Side-chain replacements in an antibody Fv modelled against a DUF4351 protein

The target is the DUF4351 domain-containing protein of Massilimicrobiota timonensis, possibly a single domain of it.

Target sequence: MCQAIRDYGKENLNKGKSIGRNEGIIQTLIKLLKSKLGHLSKDTLATIQSCTQEQLDSLTVHIFDINSEEDIFQFIL

Starting Fv, with heavy (HC) and light (LC) chains each numbered sequentially: VH: QVQLQQSAAELARPGASVKMSCKASGYTFIRRPIHWIKQRPGQGLEWIGYILLNGSYTEYNQKFRDKTTLTADKSSSTAYMQLSSLTSEDSAVYYCARLVNPSNYSGYWGQGTLVTVSA VL: QAVVTQESALTTSPGETVTLTCRSSTGADPTSHAFNWVQEKPDHLFTGLIGGNNKRVPGVPARFSGSLIGDKAALTITGAQTEDEAIYFCALDTDTDFVFGGGTKLTVL

This is the structural model for those sequences.
Amino acid sequence: MCQAIRDYGKENLNKGKSIGRNEGIIQTLIKLLKSKLGHLSKDTLATIQSCTQEQLDSLTVHIFDINSEEDIFQFIL
Amino acid sequence: QVQLQQSAAELARPGASVKMSCKASGYTFIRRPIHWIKQRPGQGLEWIGYILLNGSYTEYNQKFRDKTTLTADKSSSTAYMQLSSLTSEDSAVYYCARLVNPSNYSGYWGQGTLVTVSA
Amino acid sequence: QAVVTQESALTTSPGETVTLTCRSSTGADPTSHAFNWVQEKPDHLFTGLIGGNNKRVPGVPARFSGSLIGDKAALTITGAQTEDEAIYFCALDTDTDFVFGGGTKLTVL
Repeated sequence: MCQAIRDYGKENLNKGKSIGRNEGIIQTLIKLLKSKLGHLSKDTLATIQSCTQEQLDSLTVHIFDINSEEDIFQFIL
Repeated sequence: QVQLQQSAAELARPGASVKMSCKASGYTFIRRPIHWIKQRPGQGLEWIGYILLNGSYTEYNQKFRDKTTLTADKSSSTAYMQLSSLTSEDSAVYYCARLVNPSNYSGYWGQGTLVTVSA
Repeated sequence: QAVVTQESALTTSPGETVTLTCRSSTGADPTSHAFNWVQEKPDHLFTGLIGGNNKRVPGVPARFSGSLIGDKAALTITGAQTEDEAIYFCALDTDTDFVFGGGTKLTVL
């Protein structure tokens, strides 16, 4: 089995793990934000779904500073 | 000032497809959705779905999932909607819109694209 | 899917306060959904008015306000003006759907 095949397989596995972590973080943040704020608008949900890992980390770190739907957007600029 | 400019009216035959455009100009946040809405005479408004202008995410009303395809071209700030397998039920005005939400300071709609399906 | 119901027509006079209502078959629970309001003027001129039940779009006149009253959403126009003659749609924003009501035609005489 050549090294190129193993490197390709490792690369795809690492992508899968990163994508899975982002989806898990997104769903957890949505549950937390709904618990704090109630219903989230479809636009807000769409924006959260499109966040990068860095933007998701910002929302997580600032979760206690988010008291309105408007506050969400200031932490993902 | 943000504006949504839609493509011209379409005349098509049953069974064909049409593709219309919605160009956003002015300030544009590419991670906010462009929604698509159908209005038939006397039938009110139906939400079709939305797309982010960066193309990264779409969501469809289940009724339209097999009828419509939403795409976007980030470089031109243009969203597209394709209607397939046209029938007379598809004759309507179709709008693109930025819908109102707590973080959006505008709730503006394009001028609409009339689609007429006739034999 | 939710059913969203509005009055088909209402009539008011300049200076009067009028309230348009919007009922969802799923109720008015702000933890599960929110109501938006959109105005249609002649020649398909659509303008968003209210989002998130009560958040007025900047630039929309202050006479427009949104609220929840009992099991309904309400759009109140305090001191109606002749240019407020239009069709008003409410829309229900849920996690998976966006459902318009049938629209209320407001006449100002």

All structures and effects on binding are computed judgments of a predicted interface, not measurements.

The first step, HC Tyr57Ile/LC His33Gln, is predicted to stabilize the complex. In CDR-H2, Tyr57 packs against target Gln49, whereas the branched isoleucine lies against both Gln49 and Ser50. LC residue 33 only grazes target His39 in either form, and HC Asn101 gains contact with target Ser41. A closer fit to the target helix may account for the gain, though the replacements are not separated. This design becomes the template.

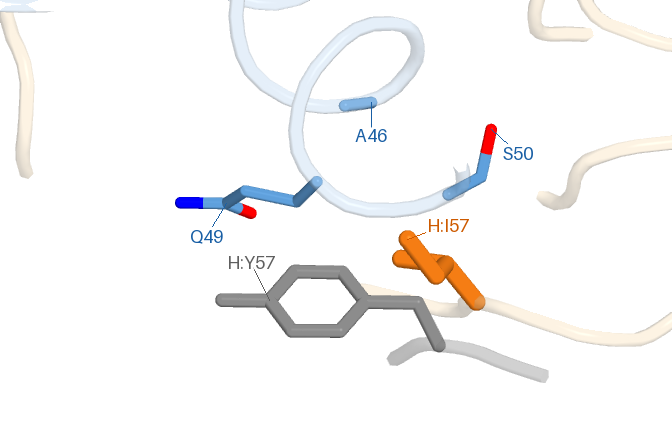
HC Tyr57Ile beside target Ala46, Gln49 and Ser50, with the old side chain gray, the new one orange and target residues blue. Dashes in these pictures mark polar contacts in a single prediction; some don't hold up in repeat predictions, and the text doesn't count them.

HC Arg31Phe/Pro33His is predicted to destabilize the complex severely. In the template's CDR-H1, the Arg31 backbone hydrogen-bonds to target Thr47, and Pro33 rests on target Asp43. The variant cannot be placed reliably, so its contacts are unknown. Exchanging a compact, rigid proline for a larger residue may disturb this loop.

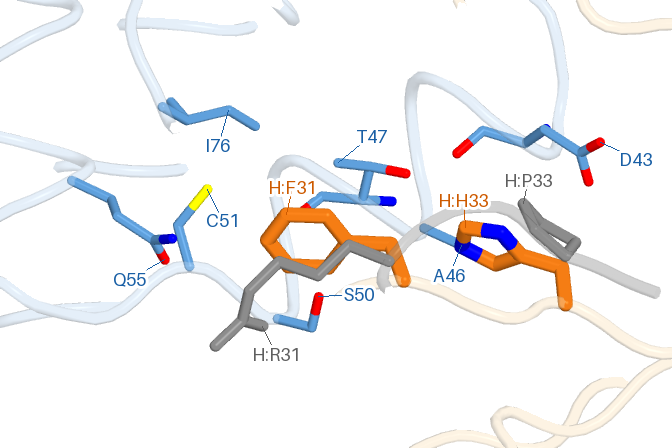
HC Arg31Phe/Pro33His near target Asp43, Ala46 and Thr47.

With HC Pro33Lys/LC Ser32Tyr, the predicted destabilization is large. HC Pro33 is again removed from target Asp43, while LC Ser32, whose backbone bonds to target His39, gives way to a bulky ring. No dependable binding mode emerges, even though lysine could in principle pair with the aspartate.

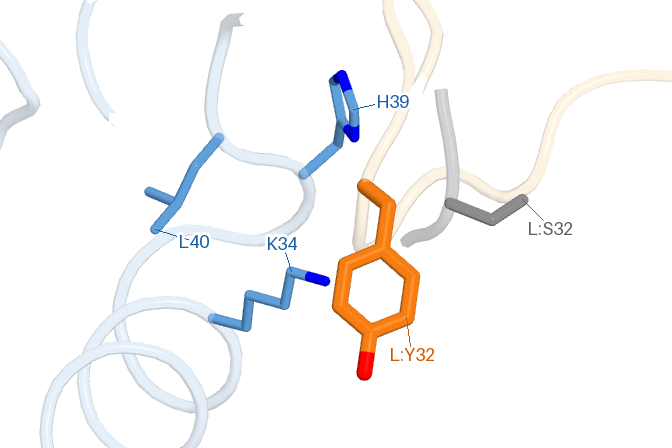
LC Ser32Tyr overlaid on the template's pose, near target Lys34, His39 and Leu40.

HC Asn101Gln/Pro102Arg leaves predicted stability essentially unchanged. In CDR-H3, Gln101 keeps the asparagine's hydrogen bond to target Asp43 and adds bonds to Ser41 and the Lys42 and Asp43 backbone. Arg102 still packs on target Glu69, now with a salt bridge, and reaches the backbone of Leu37 and His39. However, LC Asp93 loses a hydrogen bond to target His39. That loss, or the cost of ordering longer side chains, may offset the additions. The template is retained.

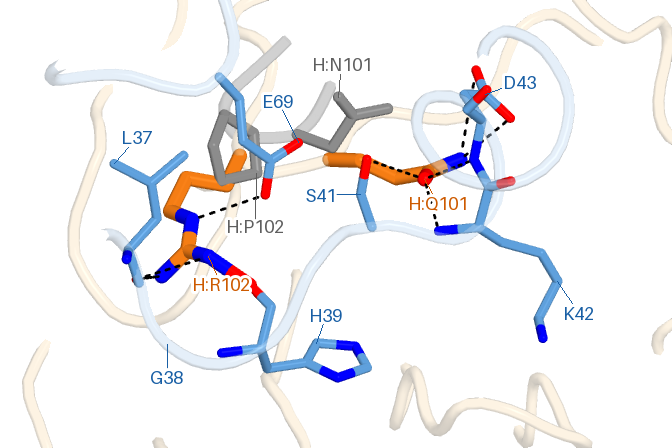
HC Asn101Gln/Pro102Arg among target Leu37, His39, Ser41, Lys42, Asp43 and Glu69.

The next step, HC Arg31His/Glu59Trp/Pro102His with LC Thr94Gln, is predicted to destabilize the complex. HC His31 and LC Gln94 preserve backbone bonds to target Thr47 and Lys42, respectively. HC His31 also gains target Ser50, and HC His102 extends from target Glu69 to Glu70. The evident loss is the salt bridge from HC Glu59 to target Lys42, since the tryptophan makes no lasting contact. This charge pair plausibly outweighs the gains.

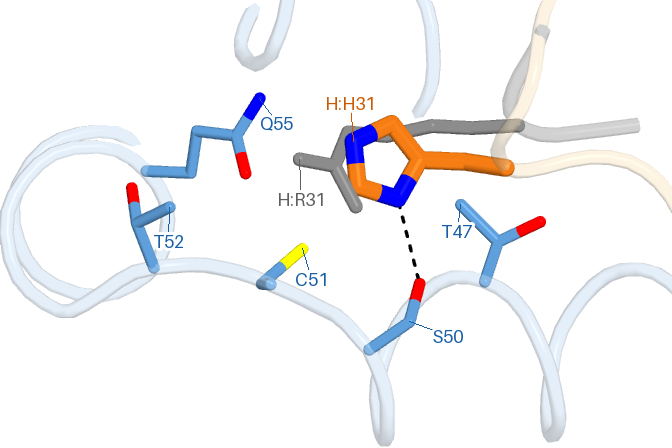
HC Arg31His near target Thr47, Ser50 and Gln55.

Destabilization is also predicted for HC Leu52Met/LC Asp93Glu. HC Met52 packs on target Ala46, which the leucine only brushes. In CDR-L3, Glu93 keeps the aspartate's packing on target Ser41 and Lys42 and its bonds involving backbone, but loses the side-chain bond to His39. The charge is unchanged, so side-chain length may matter here.

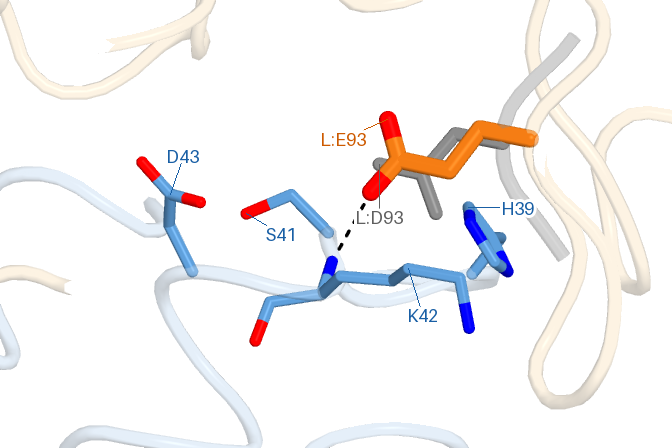
LC Asp93Glu beside target His39, Ser41 and Lys42.

HC Ser103Thr/LC Thr96Ile is predicted to make the complex less stable. HC Ser103 packs against target Glu69 and Phe73, whereas threonine merely grazes Glu70, and HC Asn101 loses target Ser41. LC residue 96 stays at the fringe of target Lys42. The pattern suggests that CDR-H3 has little room for an added methyl group.

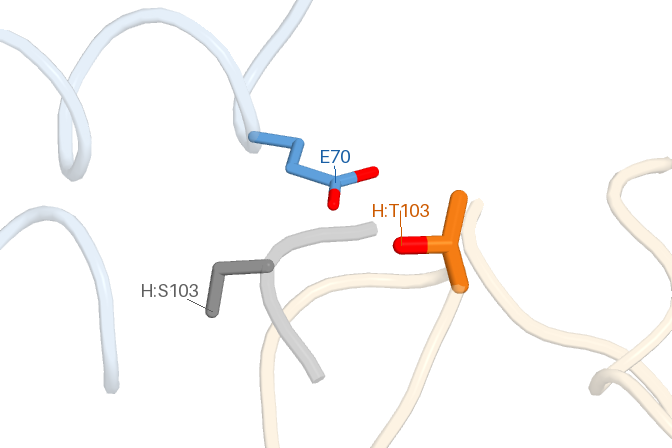
HC Ser103Thr near target Glu70, with the template overlaid on the new pose.

A large predicted destabilization follows HC Arg32Gln/His35Phe/Glu59Lys with LC Phe98Ile. In the template, HC Arg32 packs on target Phe73, HC His35 hydrogen-bonds to target Asp43, and HC Glu59 and LC Phe98 both engage target Lys42. Phenylalanine cannot supply the histidine's bond, and HC Lys59 would face a like charge. The variant's placement is too uncertain to apportion the loss.

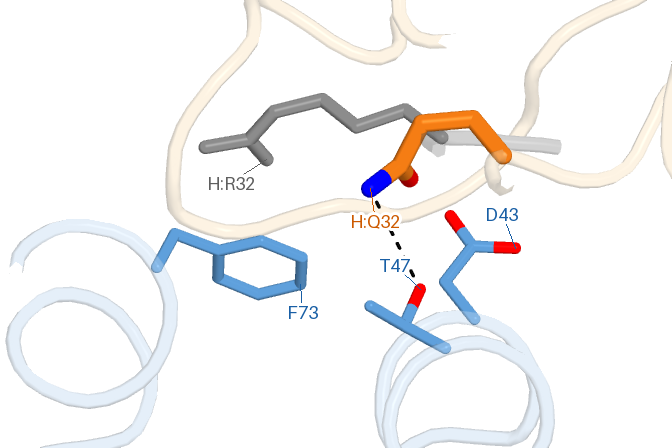
HC Arg32Gln near target Asp43, Thr47 and Phe73.

LC Asp95Ile/Phe98Tyr is predicted to destabilize the complex. LC Ile95 retains the backbone bond to target Lys42 but cannot form the aspartate's salt bridge with Lys34. LC Tyr98 packs on target Lys42 as phenylalanine does, while HC Asn101 loses target Ser41. The missing charge pair is the likeliest explanation.

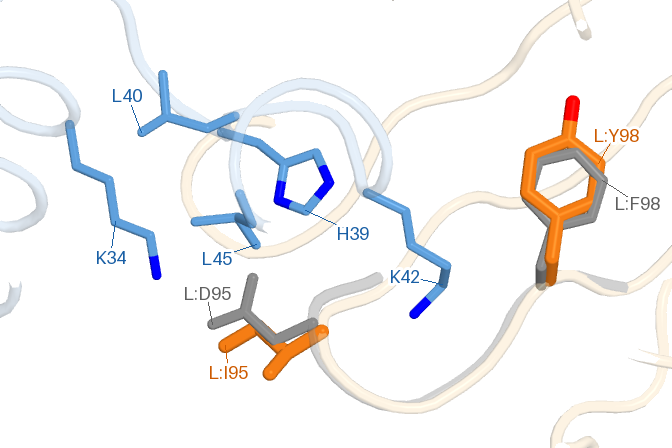
LC Asp95Ile/Phe98Tyr near target Lys34 and Lys42.

For HC Arg32Gln/Leu99Gln/Ser103Arg with LC Asp97Thr, the prediction is a strongly destabilized complex. HC Gln32 no longer holds target Phe73, and HC Arg103 trades packing on target Glu69 and Phe73 for a glancing contact with Glu70. HC residue 99 and LC residue 97 remain marginal. HC Asn101 also loses target Ser41 and Asp43, suggesting that CDR-H3 has shifted.

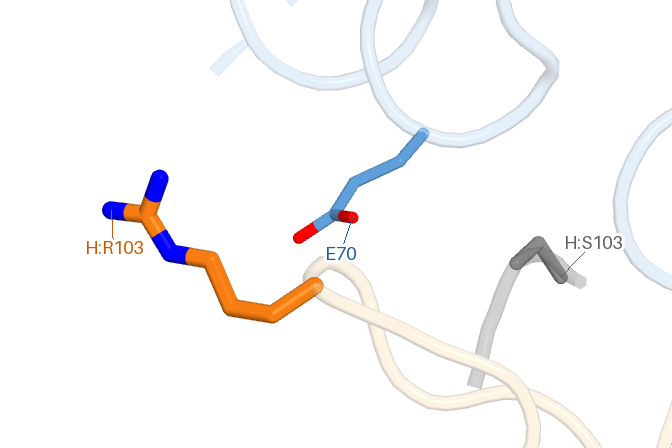
HC Ser103Arg near target Glu70, with the template overlaid on the new pose.

HC Arg32Tyr/His35Met with LC Gln33Tyr/Phe98Trp sharply destabilizes the modelled complex. The replacements affect template contacts with target Phe73, Asp43, His39 and Lys42, respectively, and no credible arrangement results. Methionine is a poor substitute for histidine's hydrogen bond, and the larger rings may crowd the interface.

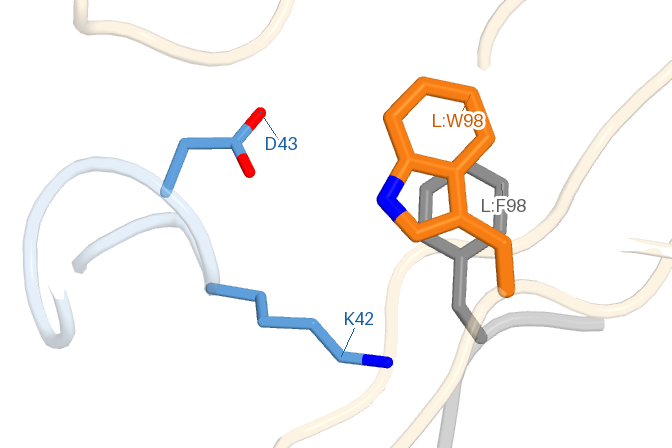
LC Phe98Trp beside target Lys42 and Asp43.

The step to HC Arg32Ser/His35Gln with LC Asp95Tyr/Phe98Met is predicted to be highly destabilizing. It removes the charge paired with target Lys34 and the ring against target Lys42, and alters the partners of target Phe73 and Asp43. The binding mode is unresolved, so whether HC Gln35 could preserve the histidine's bond remains open.

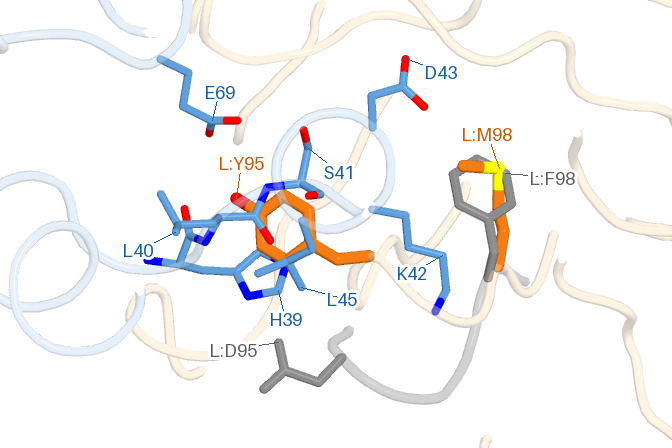
LC Asp95Tyr/Phe98Met overlaid on the template's pose, near target His39, Lys42 and Asp43.

HC Pro33Asn/Glu59Ala is predicted to destabilize the complex greatly. HC Asn33 keeps the packing on target Asp43 and adds a hydrogen bond, but HC Ala59 gives up the salt bridge to target Lys42. HC Tyr50 gains packing on that lysine as LC Asp93 loses it, and HC Arg31 loses its bond to target Thr47. The new contacts apparently cannot compensate for the missing acid, the missing proline, or both.

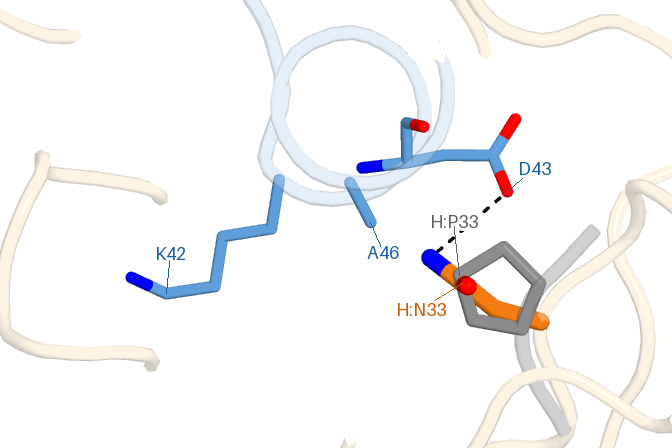
HC Pro33Asn near target Lys42, Asp43 and Ala46, with the template overlaid on the new pose.

Predicted stability falls steeply with HC Ile57Lys and LC Asp93Ser/Asp95Ser/Thr96Lys, and the Fv has no well-defined position. The step replaces the isoleucine against target Gln49 and Ser50 and strips CDR-L3 of the acids that engage target His39 and Lys34. LC Lys96 would also add positive charge near target Lys42, so electrostatic mismatch is a reasonable inference.

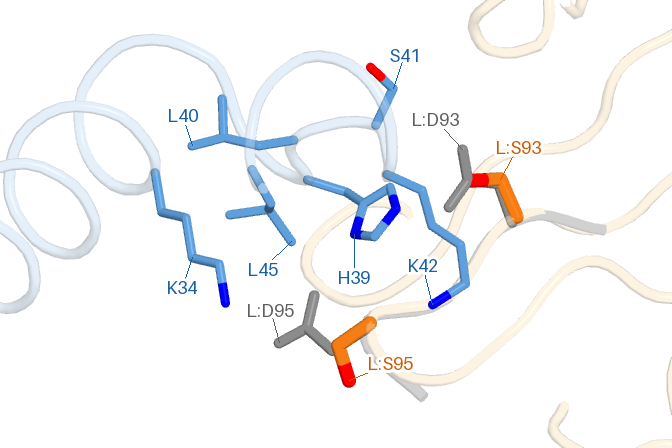
LC Asp93Ser/Asp95Ser overlaid on the template's pose, near target Lys34, His39 and Lys42.

HC Asn54Lys/Ser56Gly/Tyr105Pro with LC Thr96Asp is predicted to stabilize the complex. Where HC Asn54 makes no persistent contact, the longer lysine packs on target Ser50 and hydrogen-bonds to its backbone and to Gln55. HC Pro105 packs on target Glu70, which tyrosine only skims. HC Gly56 drops a faint contact with target Ser50, LC Asp96 stays peripheral to target Lys42, and HC Arg31 loses its bond to target Thr47. The gain may come from extending the interface at its edges, though no replacement is isolated. This design becomes the template.

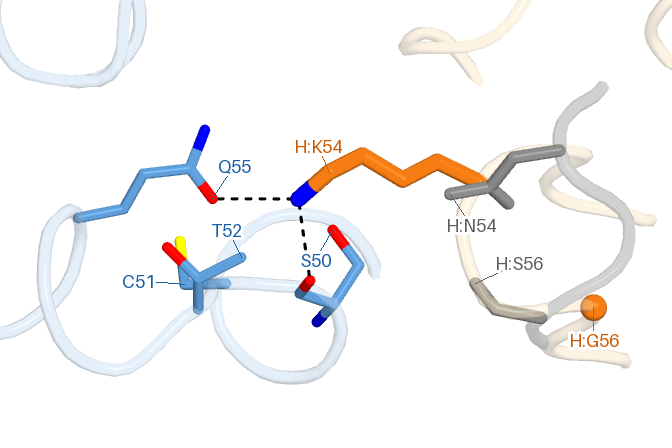
HC Asn54Lys/Ser56Gly near target Ser50 and Gln55.

HC Tyr50Phe/LC Ser32Leu has little predicted effect on stability. HC Phe50 packs on target Ala46 as tyrosine does, and LC Leu32 keeps the backbone bond to target His39, although HC Ser103 loses target Glu69. Neither hydroxyl appears essential, and the template stays.

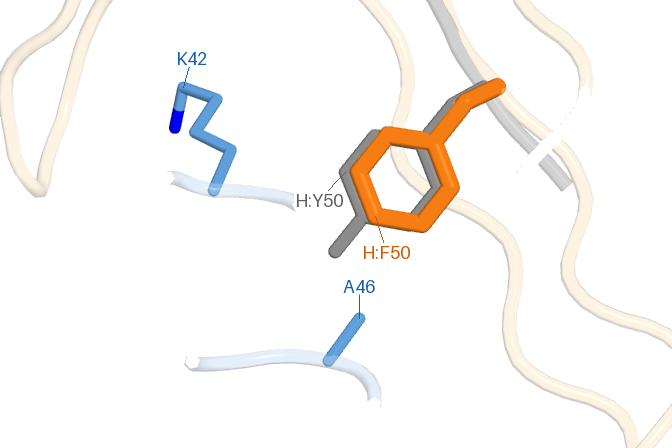
HC Tyr50Phe beside target Lys42 and Ala46.

The best design overall carries HC Asn54Lys/Ser56Gly/Tyr57Ile/Tyr105Pro and LC His33Gln/Thr96Asp. Its interface is confidently modelled, and its complex is predicted to be much more stable than the starting one.

Final Fv: VH: QVQLQQSAAELARPGASVKMSCKASGYTFIRRPIHWIKQRPGQGLEWIGYILLKGGITEYNQKFRDKTTLTADKSSSTAYMQLSSLTSEDSAVYYCARLVNPSNPSGYWGQGTLVTVSA VL: QAVVTQESALTTSPGETVTLTCRSSTGADPTSQAFNWVQEKPDHLFTGLIGGNNKRVPGVPARFSGSLIGDKAALTITGAQTEDEAIYFCALDTDDDFVFGGGTKLTVL

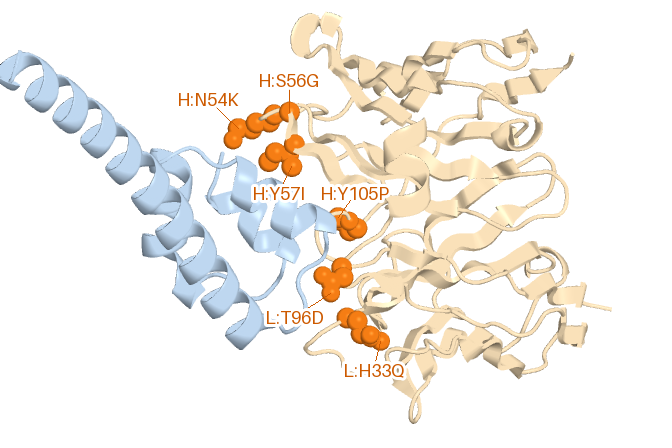
The final complex, with the target pale blue, the binder pale orange and side chains that differ from the start as orange spheres.

The predictions favor a binder centered on target His39 through Asp43. Target Lys42 is best met by an acid at HC 59, with aromatic packing from HC Trp47 and LC Phe98. Target Lys34 calls for an acid at LC 95, and target His39 for the short aspartate at LC 93, alongside backbone bonds from CDR-L1. Target Asp43 suits hydrogen-bond donors at HC 35 and HC 101, with proline at HC 33. Near target Phe73, the favored residues are HC Arg32 and a small serine at HC 103.

The predicted gains accompany changes at the rim: isoleucine at HC 57 against target Gln49 and Ser50, lysine at HC 54 reaching target Gln55, and proline at HC 105 against target Glu70. Because every step combines replacements, these individual preferences remain inferences. The predictions argue against removing the acids that face the target's lysines, enlarging HC 103, replacing HC Arg32, Pro33 or His35, or accepting extra hydrogen bonds at the cost of an established salt bridge.